Biochemist: How does a small protein grip a surface where charged side chains sit among aromatic rings and exposed backbone? That is the problem for our 66-residue minibinder against a DUF6578 domain-containing protein from Streptomyces.

The target sequence is: MTVTIWIDGWQMQCCGVRFRAGAVVEWQVVEADAEDHADVVGAERAAEIDFREEHHGGVEGEGAVVRVRVGAVEEVHCRYEVAGDGIGYPVPGSAEFVPVEGADGRAVERPGVGFVGYLVTAEPVVG

The starting binder is: GKTAHAWKDGDNYKISISGVPYIVPESGIKAAFAKEPDPILKIKDVRVRFIRDENGELKDFRQVVD

Folding the sequences together gives this model.
Amino acid sequence: MTVTIWIDGWQMQCCGVRFRAGAVVEWQVVEADAEDHADVVGAERAAEIDFREEHHGGVEGEGAVVRVRVGAVEEVHCRYEVAGDGIGYPVPGSAEFVPVEGADGRAVERPGVGFVGYLVTAEPVVG
Amino acid sequence: GKTAHAWKDGDNYKISISGVPYIVPESGIKAAFAKEPDPILKIKDVRVRFIRDENGELKDFRQVVD
Repeated sequence: MTVTIWIDGWQMQCCGVRFRAGAVVEWQVVEADAEDHADVVGAERAAEIDFREEHHGGVEGEGAVVRVRVGAVEEVHCRYEVAGDGIGYPVPGSAEFVPVEGADGRAVERPGVGFVGYLVTAEPVVG
Repeated sequence: GKTAHAWKDGDNYKISISGVPYIVPESGIKAAFAKEPDPILKIKDVRVRFIRDENGELKDFRQVVD
């Protein structure tokens, strides 16, 4: 059984613990809402996300700790455009998914897109 | 529940809502504060209030709850 976990690039950069494929990690997570991610990763990929990692709080009573073995790790990058309200939004359909062996929050700069976070496929670990 | 976090990155403020960042140019924040002392930004279905320190710098933010 595999789960898909969204790792916020910002939370990783500020205070996340780096990880690699094959590692066993424990993350505080909440259930993901596909509509929160669809503009970045597309509706089909968004529907695959089971959890999002959240270790800065704000999810009283909803969070859980999961222990998983990391499988596939993908960096997610997308284009941003400033809308009429002055806010930069992800451009739907612009996502680039870059397979990587590890995550430390420092993604390689790519022309025209900004690093957003990681998609991680993992398997639950007992004990 | 949705979570929101904000930080300054160069000439922009970034707001992460449920793990997805949105970019708010400093000029846009400055313009919003010039129009009213306590502007509320709406990003997706989340309303965010910015909190300044004494020097006018972003100190924190609050999700506005109805």

Structural biologist: Burying polar groups costs them their water, so they need new partners. All structures and binding outcomes here are computed predictions, not measurements.

Biochemist: The first round is A4V, at a first-strand binder position with no steady target contact.

Structural biologist: It is predicted to bind better and becomes the best design so far. Valine makes no steady contact either, but may suit the strand better.

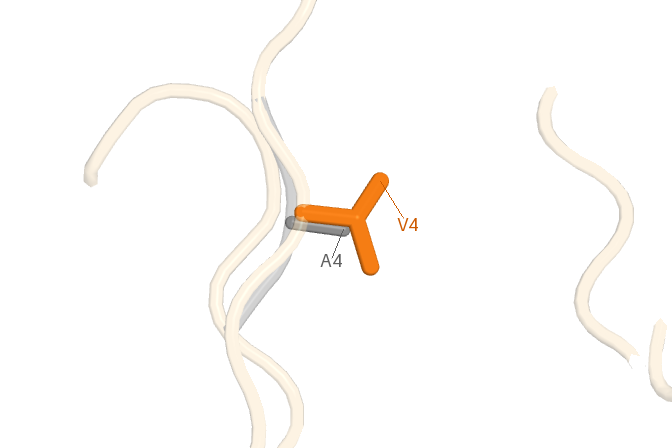
A4V, old side chain gray and new orange, with no target residue (otherwise blue) close enough to draw. The close-ups each come from a single predicted structure, whose polar contacts are dashed; some don't hold up in repeat predictions, and the text doesn't count them.

Biochemist: What about S18D/F33L? The loop serine touches target Asp36 and Arg52; the helix phenylalanine has no lasting contact.

Structural biologist: Predicted binding is about the same, so neither stays. Aspartate forms a salt bridge and a backbone hydrogen bond with Arg52, perhaps offset by repulsion from Asp36.

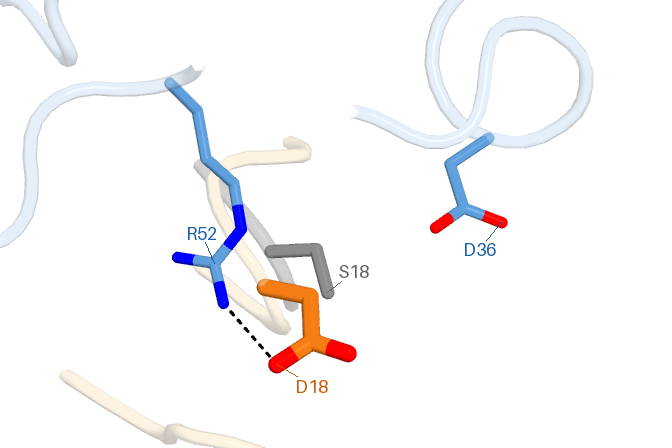
S18D with target Asp36 and Arg52.

Biochemist: And I23L/L41E? Binder Ile23 rests against target Tyr80 and pairs backbones with Gly88, while binder Leu41 touches target Ile87.

Structural biologist: This pair is predicted to bind far worse and is dropped. No reliable placement emerges. Disturbed strand pairing or a charge beside Ile87 could be responsible.

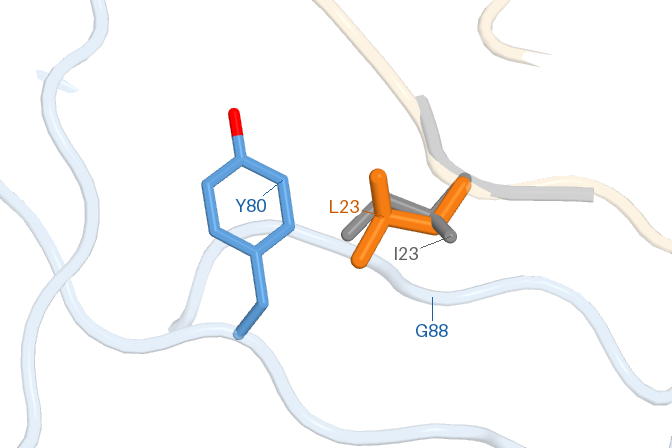
I23L with target Tyr80 and Gly88.

Biochemist: K2I replaces a loop lysine that forms a salt bridge with target Asp36.

Structural biologist: The prediction hardly moves, and lysine stays. Isoleucine only grazes target Gly58, suggesting the bridge is dispensable.

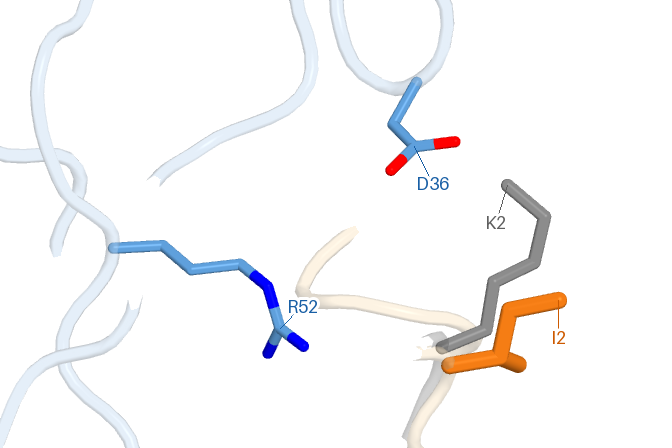
K2I with target Asp36 and Arg52.

Biochemist: How about V20T/F61V? The third-strand valine touches target His37 and Val40; the sixth-strand phenylalanine has no steady contact.

Structural biologist: The design is predicted to bind better, and both mutations carry forward. Threonine keeps the Val40 contact and hydrogen-bonds to the backbone of target Asp36. A polar group on a valine-like shape plausibly suits this spot, though F61V may contribute.

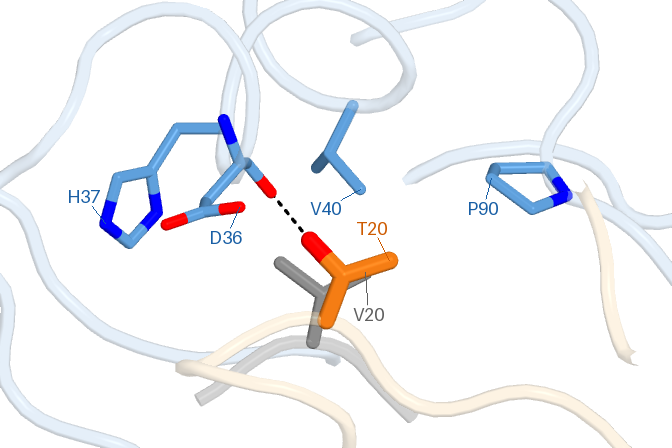
V20T with target Asp36, His37, Val40 and Pro90.

Biochemist: In K2W/S18W, the lysine being replaced pairs with target Glu35 and Asp36, and the serine touches Asp36.

Structural biologist: Predicted binding is far worse, so both are discarded. Binder Trp2 brushes target Gly57 and Gly58, and binder Trp18 lies against Asp36. Contacts with target His56 and Trp6 disappear, perhaps because the added bulk displaces neighbors.

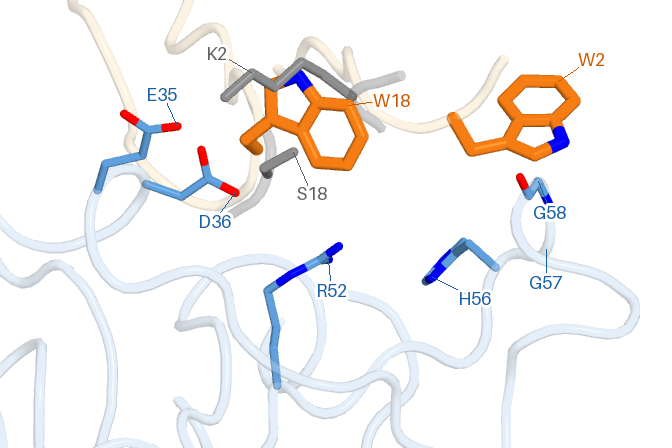
S18W and K2W with target Glu35, Asp36, Arg52, His56, Gly57 and Gly58.

Biochemist: What of G19Y/Y22F? The loop glycine's backbone hydrogen-bonds to target Trp6, and the strand tyrosine meets target Tyr89 and Pro90.

Structural biologist: It is predicted to bind far worse and is set aside. Phenylalanine keeps both contacts, while the new tyrosine reaches target Asp8, His37, Arg52 and Glu54. The binder's N-terminus loses contacts, suggesting crowding.

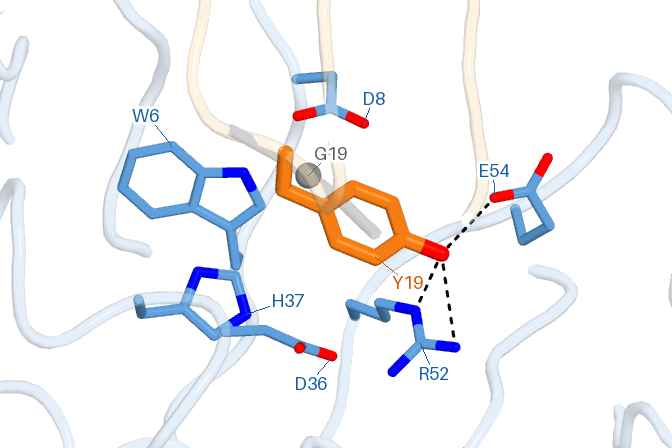
G19Y with target Trp6, Asp8, His37, Arg52 and Glu54.

Biochemist: And G19M alone, at that same glycine beside target Trp6?

Structural biologist: Methionine is predicted to bind worse, so glycine remains. It lies against target Asp36, His37 and Arg52, while binder Lys2 and Thr3 again lose contacts. There seems to be little room for a side chain.

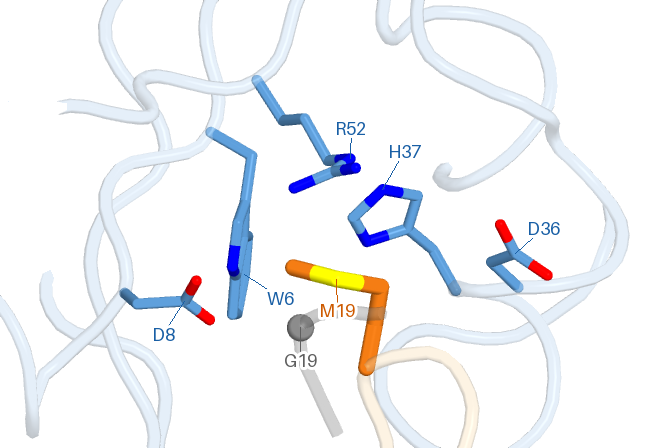
G19M with target Trp6, Asp36, His37 and Arg52.

Biochemist: K2A/G19N changes that glycine along with the lysine that pairs with target Glu35 and Asp36.

Structural biologist: The prediction is far worse, and neither is kept. Alanine has no steady partner. Asparagine hydrogen-bonds to target Asp8 and Arg52, but binder His5 loses its bond to target Glu54 and its contact with His56. New bonds may come at the expense of existing ones.

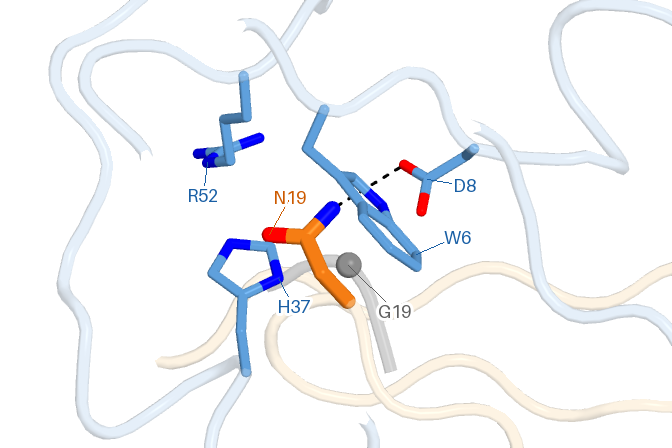
G19N with target Trp6, Asp8, His37 and Arg52.

Biochemist: S16D alters a second-strand serine lying against target Trp10.

Structural biologist: Predicted binding holds level, so serine stays. Aspartate hydrogen-bonds to Trp10 but approaches the negative charge of target Asp8, and the effects may cancel.

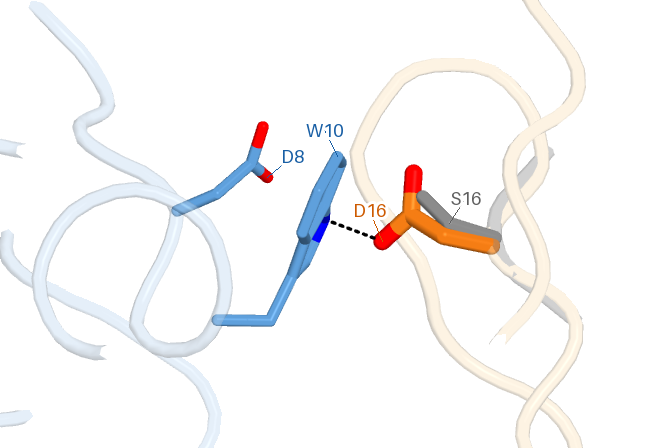
S16D with target Asp8 and Trp10.

Biochemist: What does Y22F do alone, where the ring meets target Tyr89 and Pro90?

Structural biologist: It is predicted to bind about as well and is not adopted. Both contacts persist, so the hydroxyl looks unnecessary. That points to G19Y as the likely cause of their earlier joint loss.

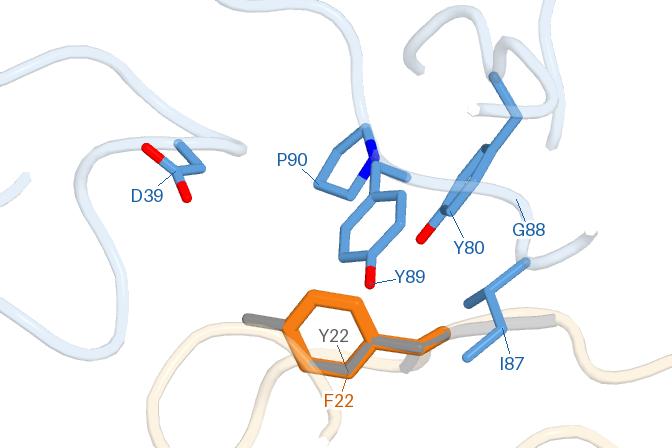
Y22F with target residues including Tyr89 and Pro90.

Biochemist: And S18N/K44R? The serine touches target Asp36; the loop lysine pairs with target Asp39 and bonds through its backbone to Tyr89.

Structural biologist: There is little predicted change, and neither carries forward. Asparagine hydrogen-bonds to target Asp36 and Arg52, and arginine preserves the salt bridge. Lost contacts with target Trp6 and Trp10 may balance the gains.

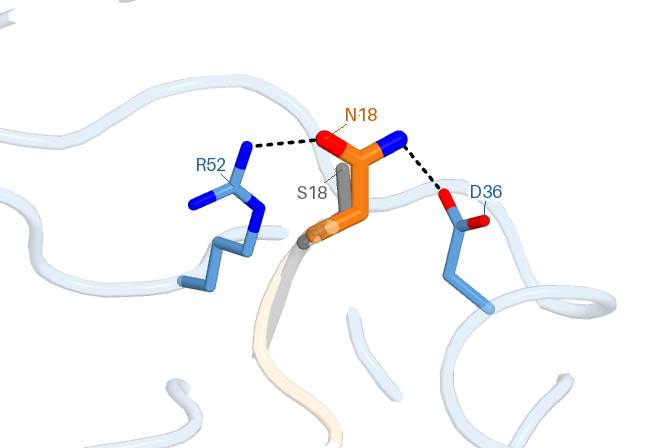
S18N with target Asp36 and Arg52.

Biochemist: S16T/I43K changes the serine beside target Trp10 and a fourth-strand isoleucine that skims target Ile87 and Tyr89.

Structural biologist: This variant is predicted to bind far worse and is dropped. Its placement is uncertain. A charge near that hydrophobic patch may be costly, but threonine's part is unresolved.

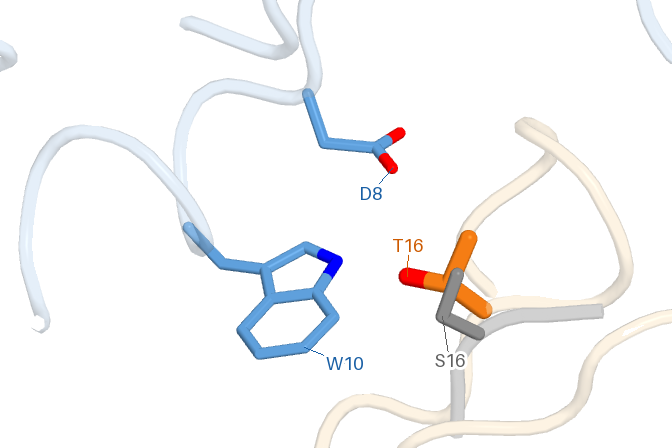
S16T with target Asp8 and Trp10.

Biochemist: G19N/I43R replaces that same isoleucine and the glycine bonded to target Trp6.

Structural biologist: Far worse binding is predicted, so neither stays. There is no dependable arrangement to inspect, though both positions have featured in earlier losses.

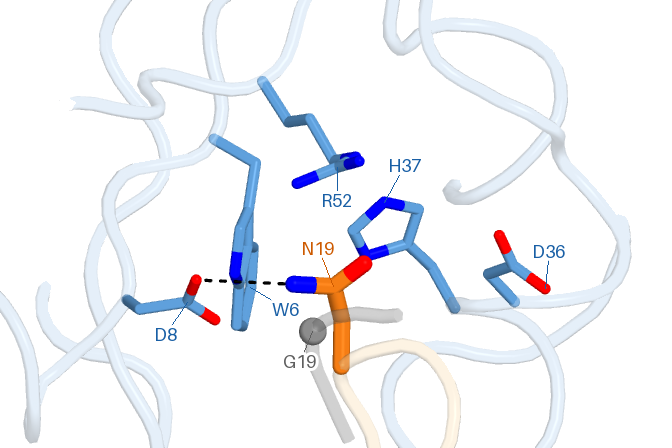
G19N with target Trp6, Asp8, Asp36, His37 and Arg52.

Biochemist: What about T3Q? This loop threonine hydrogen-bonds to target Arg52 and touches Gly58 and Val59.

Structural biologist: Predicted binding is similar, and threonine remains. Glutamine keeps those contacts and also reaches target Glu54, so either polar residue seems to fit.

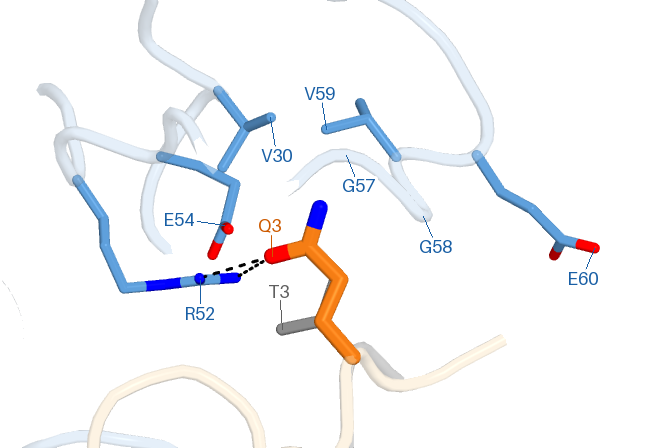
T3Q with target Arg52, Glu54, Gly58 and Val59.

Biochemist: And S18G/F50L? The serine touches target Asp36; the fifth-strand phenylalanine makes no steady contact.

Structural biologist: Together they are predicted to bind better, and both are kept. The glycine backbone hydrogen-bonds to target Arg52, and binder Lys2 gains a salt bridge with target Asp33. Aspartate made that backbone bond without a net gain, so loop flexibility may matter, or leucine may act through the fold.

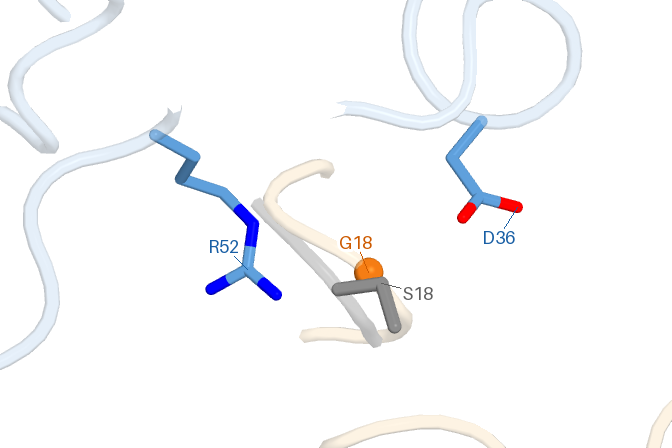
S18G with target Asp36 and Arg52.

Biochemist: Which design is best overall?

Structural biologist: The one carrying A4V/S18G/V20T/F50L/F61V, predicted to bind far better than the start, with a confidently modelled interface.

Its sequence is: GKTVHAWKDGDNYKISIGGTPYIVPESGIKAAFAKEPDPILKIKDVRVRLIRDENGELKDVRQVVD

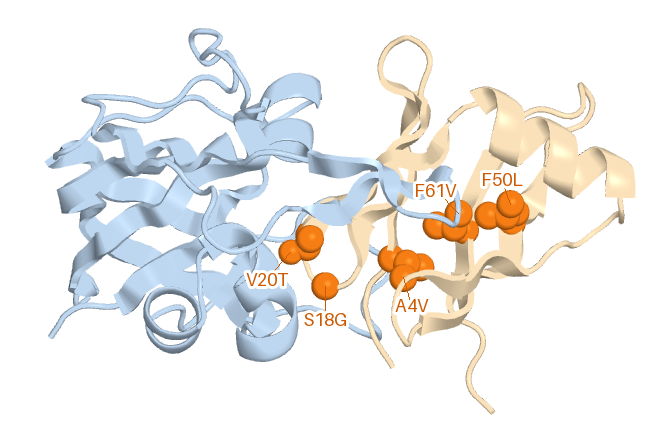
The final complex, target pale blue and binder pale orange, with side chains that differ from the start as orange spheres.

Biochemist: So what does this target want from a binder?

Structural biologist: The predictions favor an interface built around the binder's third strand. Thr20 offers a small polar side chain to the backbone of target Asp36, and Pro21 meets target Tyr80 and Val116. An aromatic ring at 22 covers target Tyr89 and Pro90, while Ile23 pairs backbones with target Gly88.

Around that strand, binder His5 and Trp7 lie against target Trp10, hydrophobic residues at 41 and 43 meet target Ile87 and Tyr89, and a positive charge at 44 pairs with target Asp39. In the binder, the predictions also favor valine at 4, glycine at 19 and, at least alongside F50L, glycine at 18.

They argue against a side chain at 19. Less certainly, since these mutations come in pairs, they disfavor charges at 41 or 43 and tryptophans at 2 and 18. Aspartates beside the target's own acids bring no predicted gain.